Scientist: The target is a bacterial CBM6 domain-containing protein.

Target sequence: MFELGDGGIGVMPDPSDNPDNHHRPHHDAGTRISFELANVGDAGGNARVGVEVDGNFVEEWSSDFLNPGDPAVAGFVRLGRLGEGSHNVLIFVNPGSGSRDHTENTFDVV

Starting binder: DLDRKVRLHVKAISRDDPDVTYTISMIVRPRKLPRGIARAIRFLKKAYPDFDEDKVDYKIWTEPL

Structure prediction before any mutation:
């Protein structure tokens, strides 16, 4: 069973697609999210995290193999360039991993 | 009032070049702010592969949703 870390989803400009060095999400840069995840079950496995942007599934992130009790790991997902305005990102752990854990962040792109 | 969520902002600023900055935001409950701040700083450090930890300043603030 996998669990998302406290503090939700971090949102920032994607360092790999930010040629003008915007310090907040911007339509001329990529947006990247980050999150933490831990194996809180009693069996090892690979976590799978679904990512939705504005209600649309856009990517599945997968962890390396995690043993129970391992330190939390960071996940990063590139959302690409988003238009100006308000956006919602939601992530959830797939049901097959034994977790219903989810979180979201509503953020602005300037 | 139940724990009203806030938007946490953490900005990393290079001391060597103040124009080099990155800001990350998170939605957190106020009682989780210390852990949220620590997590945001960890994520920003990964965005600064060439910065020495001693050469980055952090600016931290919250705003209502």
């Amino acid at each position: 069973m996998f669990e998302l870390g406290d503090g939700g989803i971090g949102v920032m400009p994607d360092p790999s697609d930010n040629p003008d060095n915007h310090h907040r999400p911007h339509h001329d840069a990529g947006t990247r999210i980050s999150f933490e995840l831990a194996n809180v079950g009693d069996a090892g496995g690979n976590a799978r995290v679904g990512v939705e942007v504005d209600g649309n599934f856009v990517e599945e992130w997968s962890s390396d193999f995690l043993n129970p009790g391992d330190p939390a790991v960071a996940g990063f997902v590139r959302l690409g360039r988003l238009g100006e305005g308000s956006h919602n990102v939601l992530i959830f752990v797939n049901p097959g991993s034994g977790s219903r854990d989810h979180t979201e962040n509503t953020f602005d792109v300037v | 009032d139940l724990d009203r969520k806030v938007r946490l902002h953490v900005k990393a600023i290079s001391r060597d070049d103040p124009d080099v900055t990155y800001t990350i935001s998170m939605i957190v409950r106020p009682r989780k702010l210390p852990r949220g701040i620590a997590r945001a700083i960890r994520f920003l450090k990964k965005a600064y592969p060439d910065f020495d930890e001693d050469k980055v300043d952090y600016k931290i603030w919250t705003e209502p949703l």

Colleague: Every structure and outcome here is a computed prediction, not a laboratory measurement.

Scientist: The first candidate is p.Ile24Tyr, in the binder's second strand. Does it weaken or strengthen the predicted association?

Colleague: With no reliable pose for the starting binder, Ile24 has no assignable partners. The mutation weakens the predicted association, and the larger aromatic side chain leaves the pose unresolved.

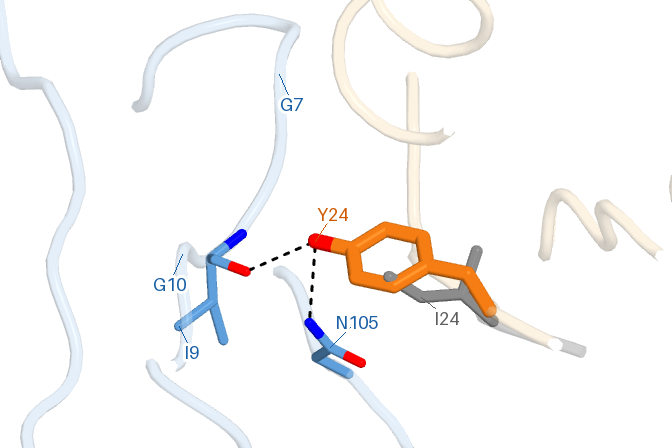
The p.Ile24Tyr site near target Gly7, Ile9, Gly10 and Asn105, with the old binder overlaid on the new pose, old side chain gray, new orange and target residues blue. Dashes in these pictures mark polar contacts in a single prediction; the description keeps to bonds found in a majority of the models.

Scientist: Does p.Lys32Arg + p.Phe43Lys, at a loop and the helix, help or hurt?

Colleague: Neither original residue has dependable contacts, and the pair is predicted to hurt. It replaces a hydrophobic ring with a charge, but without a credible pose I can't assign a cause.

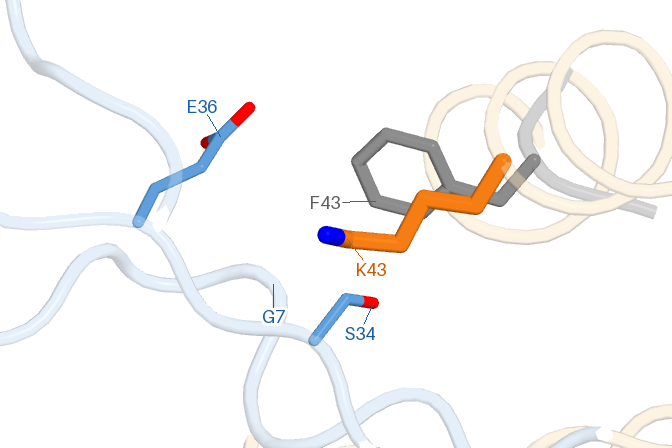
The p.Phe43Lys site near target Gly7, Ser34 and Glu36, with the old binder overlaid on the new pose.

Scientist: Does p.Ile27Tyr + p.Ala47Ile strengthen predicted binding?

Colleague: These second-strand and helix residues also lack assignable partners. No, predicted binding gets weaker. Both side chains grow, and the binder's placement stays uncertain.

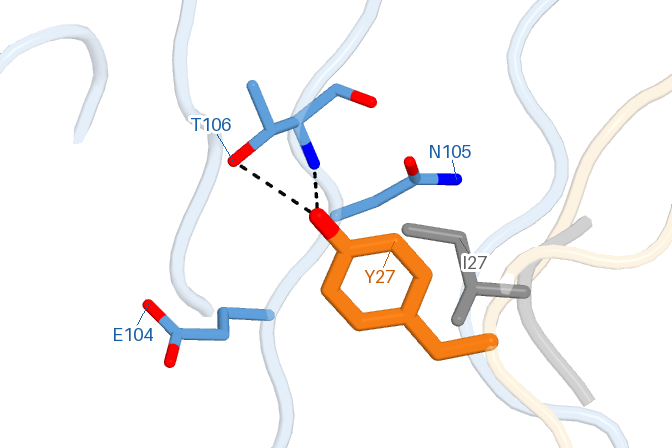
The p.Ile27Tyr site with target Glu104, Asn105 and Thr106.

Scientist: What does p.Ser25Ala + p.Arg39Lys do to the computed strength of the complex?

Colleague: Their original contacts are equally uncertain, and the modelled complex weakens. The strand loses a hydroxyl and the helix keeps its charge, but no trustworthy pose explains the decline.

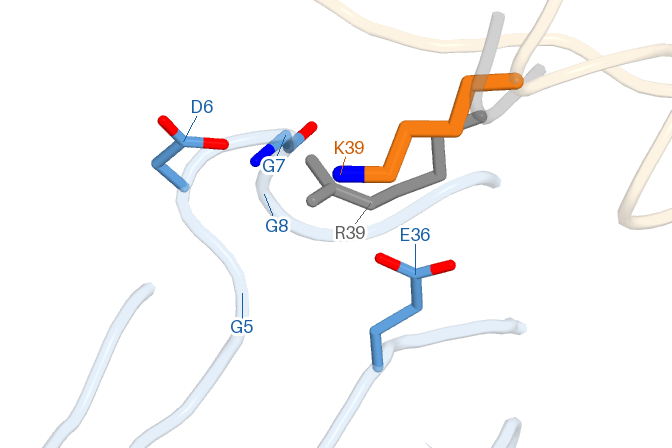
The p.Arg39Lys site with target Asp6, Gly7 and Glu36.

Scientist: Is p.Leu44Glu predicted to bind more tightly or more loosely than the current lead, still our starting design?

Colleague: Leu44 is a helix residue with no established partner. The candidate is expected to bind more loosely, again without a clear pose. A charge might disturb the helix's hydrophobic packing.

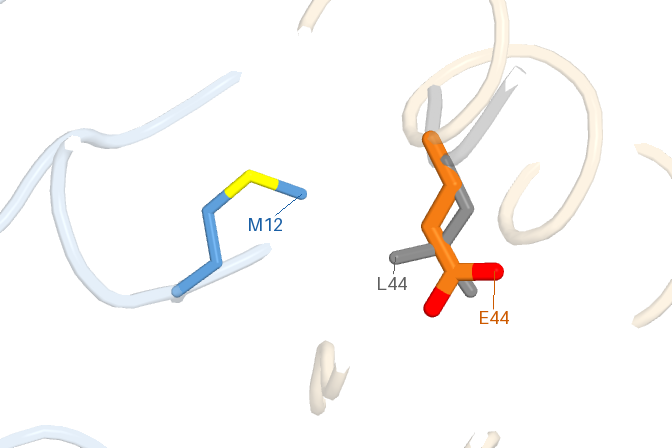
The p.Leu44Glu site with target Met12.

Scientist: Tell me if p.Arg42Trp, also in the helix, compromises modelled binding.

Colleague: Arg42 has no dependable contacts either. The mutation greatly strengthens predicted binding, and this candidate becomes the current lead. A confident pose emerges, with Trp42 against target Glu36, Ala72, Val73 and Ala74. Its broad, rigid ring probably anchors the helix by covering the small nonpolar side chains there.

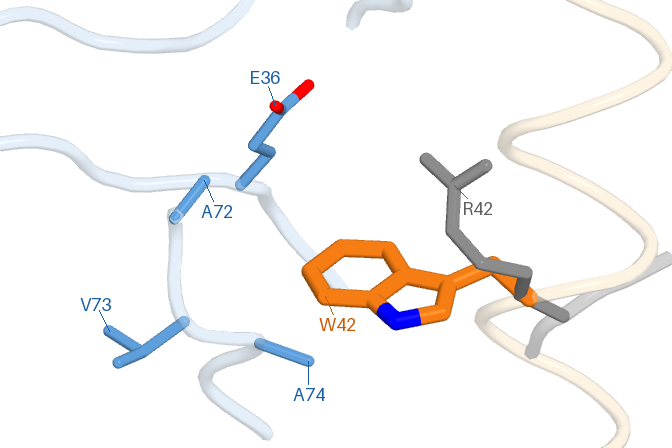
The p.Arg42Trp site with target Glu36, Ala72, Val73 and Ala74.

Scientist: Next is p.Met26Leu + p.Trp42Phe + p.Phe43Val. Is the computed association weaker or stronger?

Colleague: Besides Trp42's contacts, second-strand Met26 touches target Gly7, and Phe43 rests on target Ser34, Phe35, Glu36 and Ala74. The predicted association is much weaker, and the pose becomes unreliable. Shrinking two neighboring aromatics plausibly removes too much packing, though the mutations can't be separated.

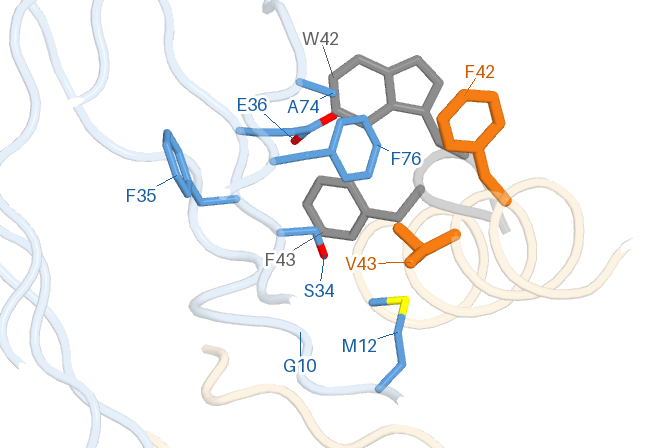
The p.Trp42Phe and p.Phe43Val sites with target Ser34, Phe35, Glu36 and Ala74.

Scientist: Does p.Lys11Arg + p.Lys32Gln + p.Ala47Arg help or hurt?

Colleague: First-strand Lys11 grazes target His23, Lys32 forms a salt bridge with target Asp6, and Ala47 nestles against target Met12 and Phe76. The combination hurts badly in the prediction, leaving no convincing pose. Losing the charge pair could contribute, as could forcing arginine into alanine's space.

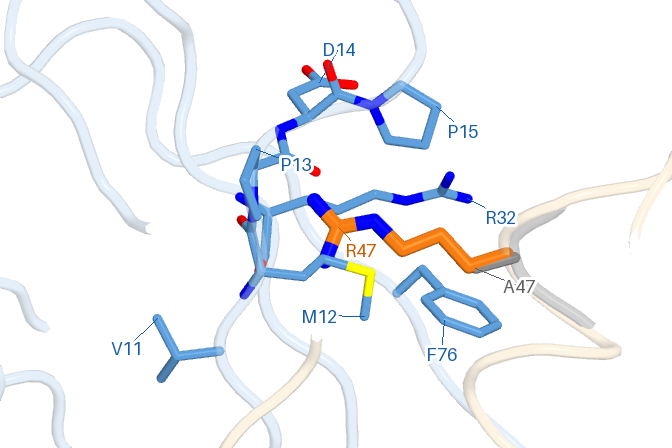
The p.Ala47Arg site overlaid on the earlier design's pose, with target Met12, Arg32 and Phe76.

Scientist: Is p.Arg35Lys + p.Arg39Gln + p.Trp42Leu expected to strengthen binding?

Colleague: Along the helix, Arg35 pairs with target Asp6 and Glu36, Arg39 pairs with Glu36, and Trp42 covers its patch. No, predicted binding gets far weaker. Lys35 keeps only Asp6, Gln39 just brushes Glu36, and Leu42 has no lasting contact. Binder Thr21 also loses target His23. Reduced charge pairing and packing probably both matter.

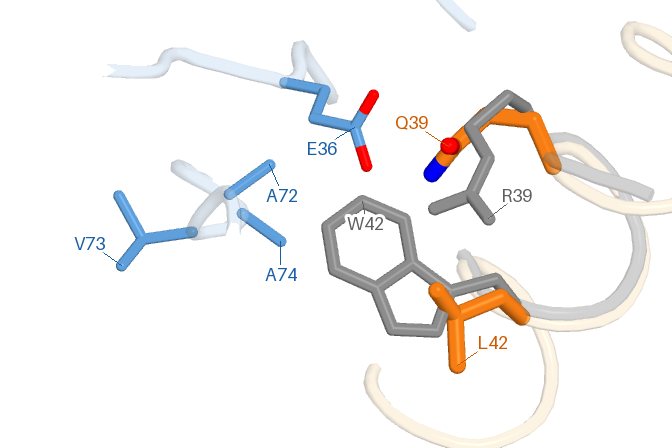
The p.Trp42Leu and p.Arg39Gln sites with target Glu36, Ala72, Val73 and Ala74.

Scientist: What does p.Arg7Tyr do to the complex?

Colleague: Arg7, in the first strand, hydrogen-bonds to target Asn105 and the backbone of Thr106. The modelled complex weakens sharply. Tyrosine keeps the backbone bond and lies against target Thr106 and Phe107, but loses Asn105. Packing apparently can't replace arginine's multiple hydrogen-bond donors.

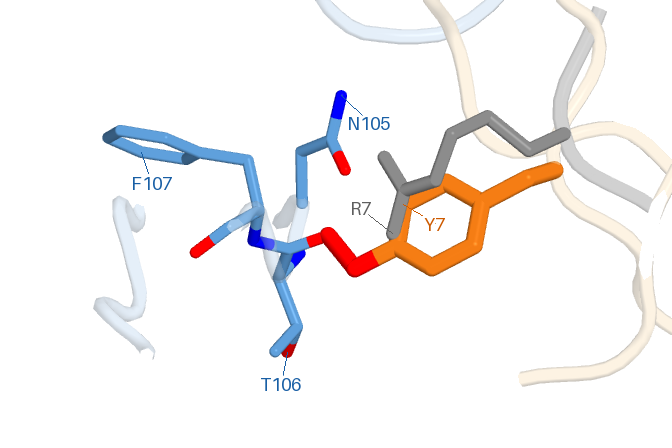
The p.Arg7Tyr site with target Asn105, Thr106 and Phe107.

Scientist: Is modelled binding tighter or looser with p.Trp42Ile alone?

Colleague: This replaces the ring covering target Glu36 and Ala72 through Ala74, and predicted binding is much looser. Isoleucine makes no persistent contact, suggesting that hydrophobicity is insufficient without tryptophan's reach and flat surface.

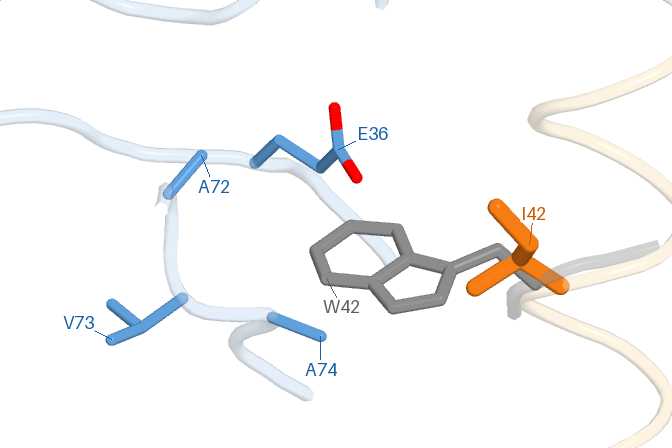
The p.Trp42Ile site with target Glu36, Ala72, Val73 and Ala74.

Scientist: Tell me whether p.Lys11Leu + p.Thr23Pro + p.Ala47Gly compromises computed binding.

Colleague: Lys11 skims target His23, second-strand Thr23 touches that histidine and hydrogen-bonds to its backbone, and Ala47 contacts target Met12 and Phe76. Predicted binding strengthens, making this the current lead. Leu11 now packs against His23, Pro23 against target Pro13 and His23, and Gly47's backbone hydrogen-bonds to target Arg32. Binder Arg39 gains a salt bridge to target Asp6, and binder Tyr48 reaches Met12. Closer nonpolar packing may explain the gain, but no single mutation can take credit.

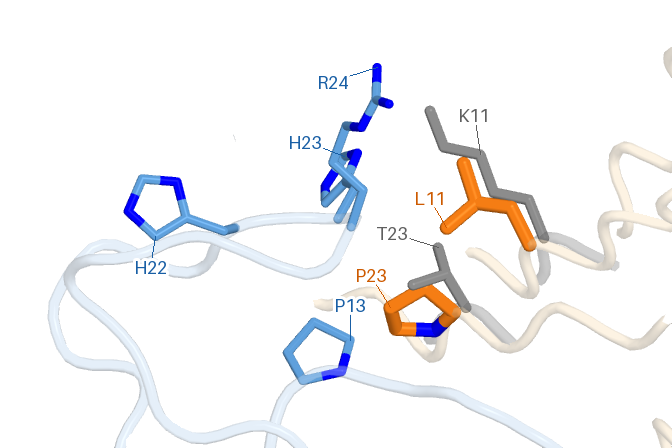
The p.Thr23Pro and p.Lys11Leu sites with target Pro13, His22, His23 and Arg24.

Scientist: Does p.Asp19Ser + p.Lys46Met weaken or strengthen the modelled association?

Colleague: Loop residue Asp19 hydrogen-bonds through its backbone to target Asn21, and helix residue Lys46 lies against target Ala74 and Phe76. The predicted association is essentially unchanged, so the current lead stays. Ser19 loses its contact, while Met46 keeps both, suggesting that position 46 contributes through its long nonpolar stretch more than its charge.

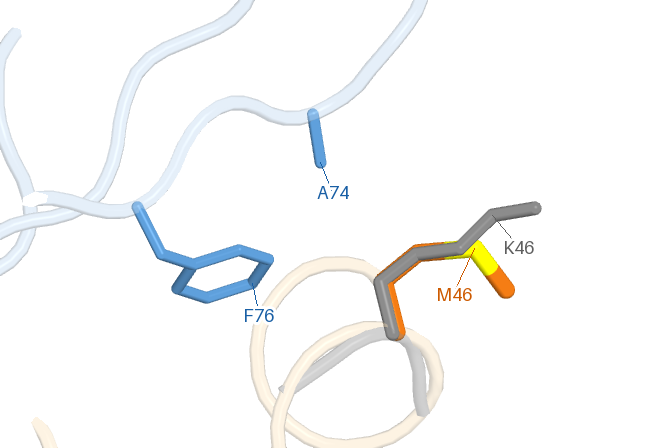
The p.Lys46Met site with target Ala74 and Phe76.

Scientist: Does p.Arg35Lys on its own help or hurt?

Colleague: In the current lead, Arg35 pairs with target Asp6. The prediction says neither, so arginine stays. Lysine preserves that salt bridge, although binder Lys32 loses its own to Asp6. Either positive side chain seems adequate here.

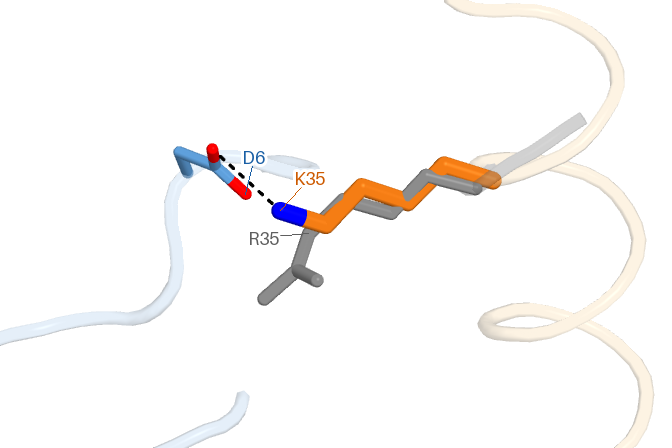
The p.Arg35Lys site with target Asp6.

Scientist: Does p.Arg7Leu + p.Leu11Ser strengthen predicted binding?

Colleague: Arg7 makes its two hydrogen bonds and now also touches target Phe107, while Leu11 rests on target His23. No, computed binding falls steeply. Neither replacement holds on to the target, and the salt bridge from binder Lys32 disappears. The shorter side chains probably leave the first strand poorly attached.

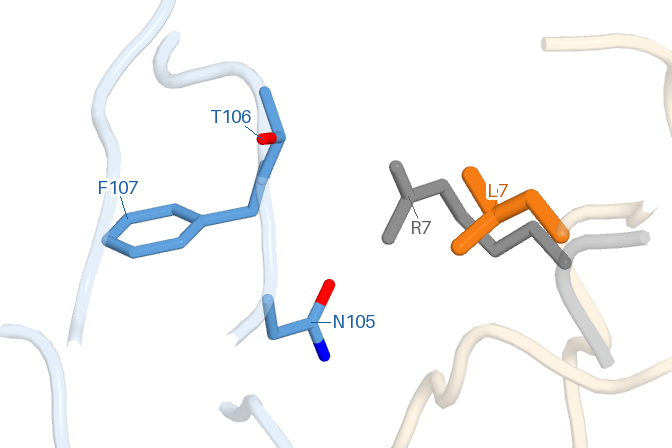
The p.Arg7Leu site with target Asn105, Thr106 and Phe107.

Scientist: What does p.Ile27Ser + p.Trp42Ala do to the complex?

Colleague: Ile27 leans on target Asn105, and Trp42 covers its usual patch. The predicted complex is far weaker, with no dependable pose. That fits the other tryptophan replacements, though it leaves serine's own effect unknown.

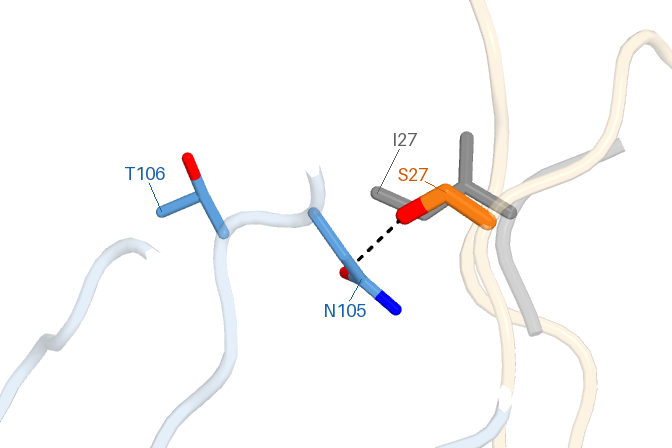
The p.Ile27Ser site with target Asn105 and Thr106.

Scientist: Is p.Pro34Arg + p.Tyr58Leu expected to bind more tightly or more loosely than the current lead?

Colleague: Neither Pro34 in the helix nor Tyr58 in the third strand consistently touches the target. The candidate is predicted to bind more tightly and becomes the current lead. The new residues make no lasting target contacts either, so the interface doesn't explain the gain. An effect on the binder's own fold is possible.

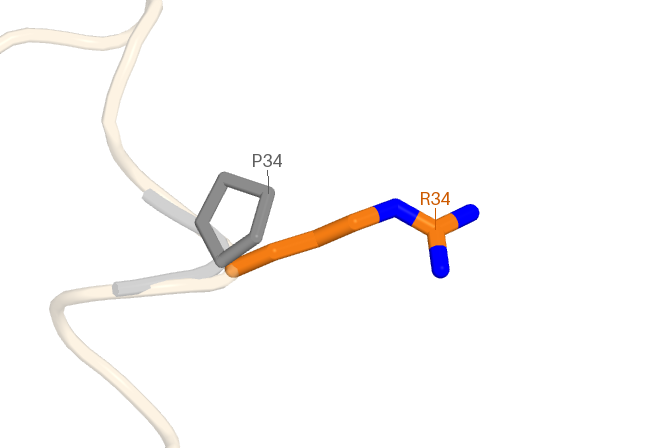
The p.Pro34Arg site, with no target residue close enough to be drawn.

Scientist: Tell me if p.Arg7Met compromises modelled binding.

Colleague: Arg7 still engages target Asn105, Thr106 and Phe107. Yes, predicted binding is compromised. Methionine only grazes the first two, presumably because it offers length without arginine's hydrogen-bond donors.

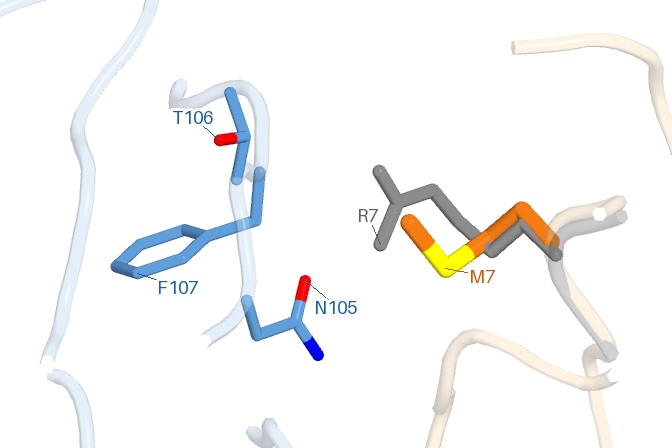
The p.Arg7Met site with target Asn105, Thr106 and Phe107.

Scientist: Does p.Arg7Lys + p.Leu11Trp + p.Phe43Tyr weaken or strengthen the predicted association?

Colleague: Arg7 has those same partners, Leu11 touches target His23, and Phe43 sits on target Ser34, Phe35 and Ala74. The modelled association weakens greatly. Lys7 keeps only the Thr106 backbone bond, and Trp11 still meets His23. Tyr43 hydrogen-bonds to the backbones of target Gly8 and Glu36 and contacts Gly10, Ser34 and Phe35, but loses Ala74. Losing Asn105 fits the other Arg7 results, though any of the three mutations could contribute.

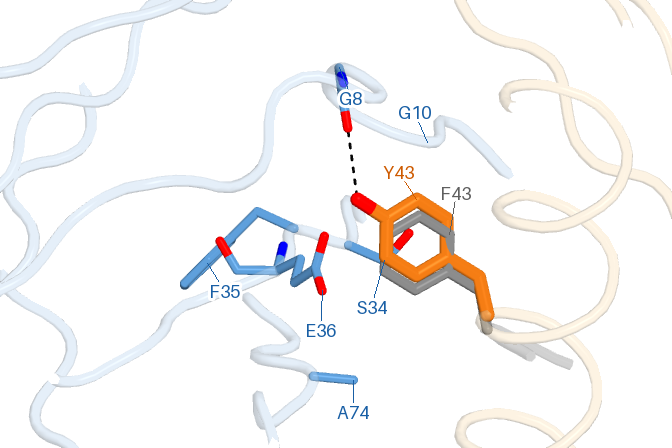
The p.Phe43Tyr site with target Gly8, Gly10, Ser34, Phe35, Glu36 and Ala74.

Scientist: Which design is best overall?

Colleague: The one carrying p.Lys11Leu + p.Thr23Pro + p.Pro34Arg + p.Arg42Trp + p.Ala47Gly + p.Tyr58Leu. It has a confident modelled interface and is predicted to bind far better than the start.

Final binder: DLDRKVRLHVLAISRDDPDVTYPISMIVRPRKLRRGIARAIWFLKKGYPDFDEDKVDLKIWTEPL

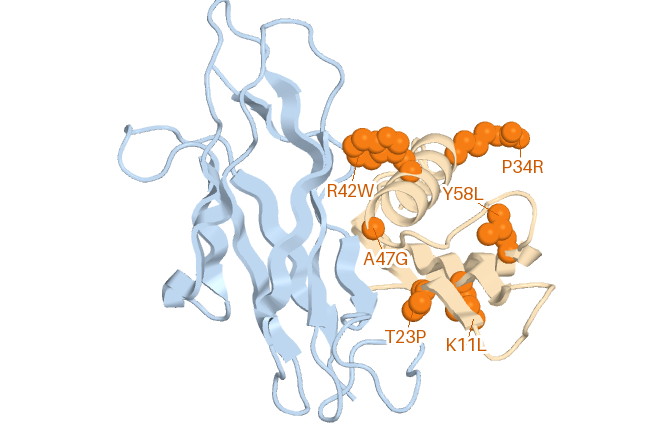
The whole final complex, with the target pale blue, the binder pale orange and side chains that differ from the start as orange spheres.

Scientist: What does this target want from a binder?

Colleague: The predictions most clearly favor tryptophan at binder position 42, over target Glu36 and Ala72 through Ala74, and arginine at 7, hydrogen-bonding to target Asn105 and Thr106. Beside the tryptophan, the best design has Phe43 and a long side chain at 46 for further packing, while positive Lys32 and Arg39 meet the target's acidic Asp6 and, for Arg39, Glu36.

The binder's second strand pairs backbone to backbone through Ser25 with target Val11, flanked by nonpolar Ile24, Met26 and Ile27. Leu11 and Pro23 around target His23, with Gly47 in the helix, are favored as a group. The predictions argue against shrinking Trp42 or replacing Arg7 and, less certainly because other mutations come along, against changing Phe43 or adding bulk at 47.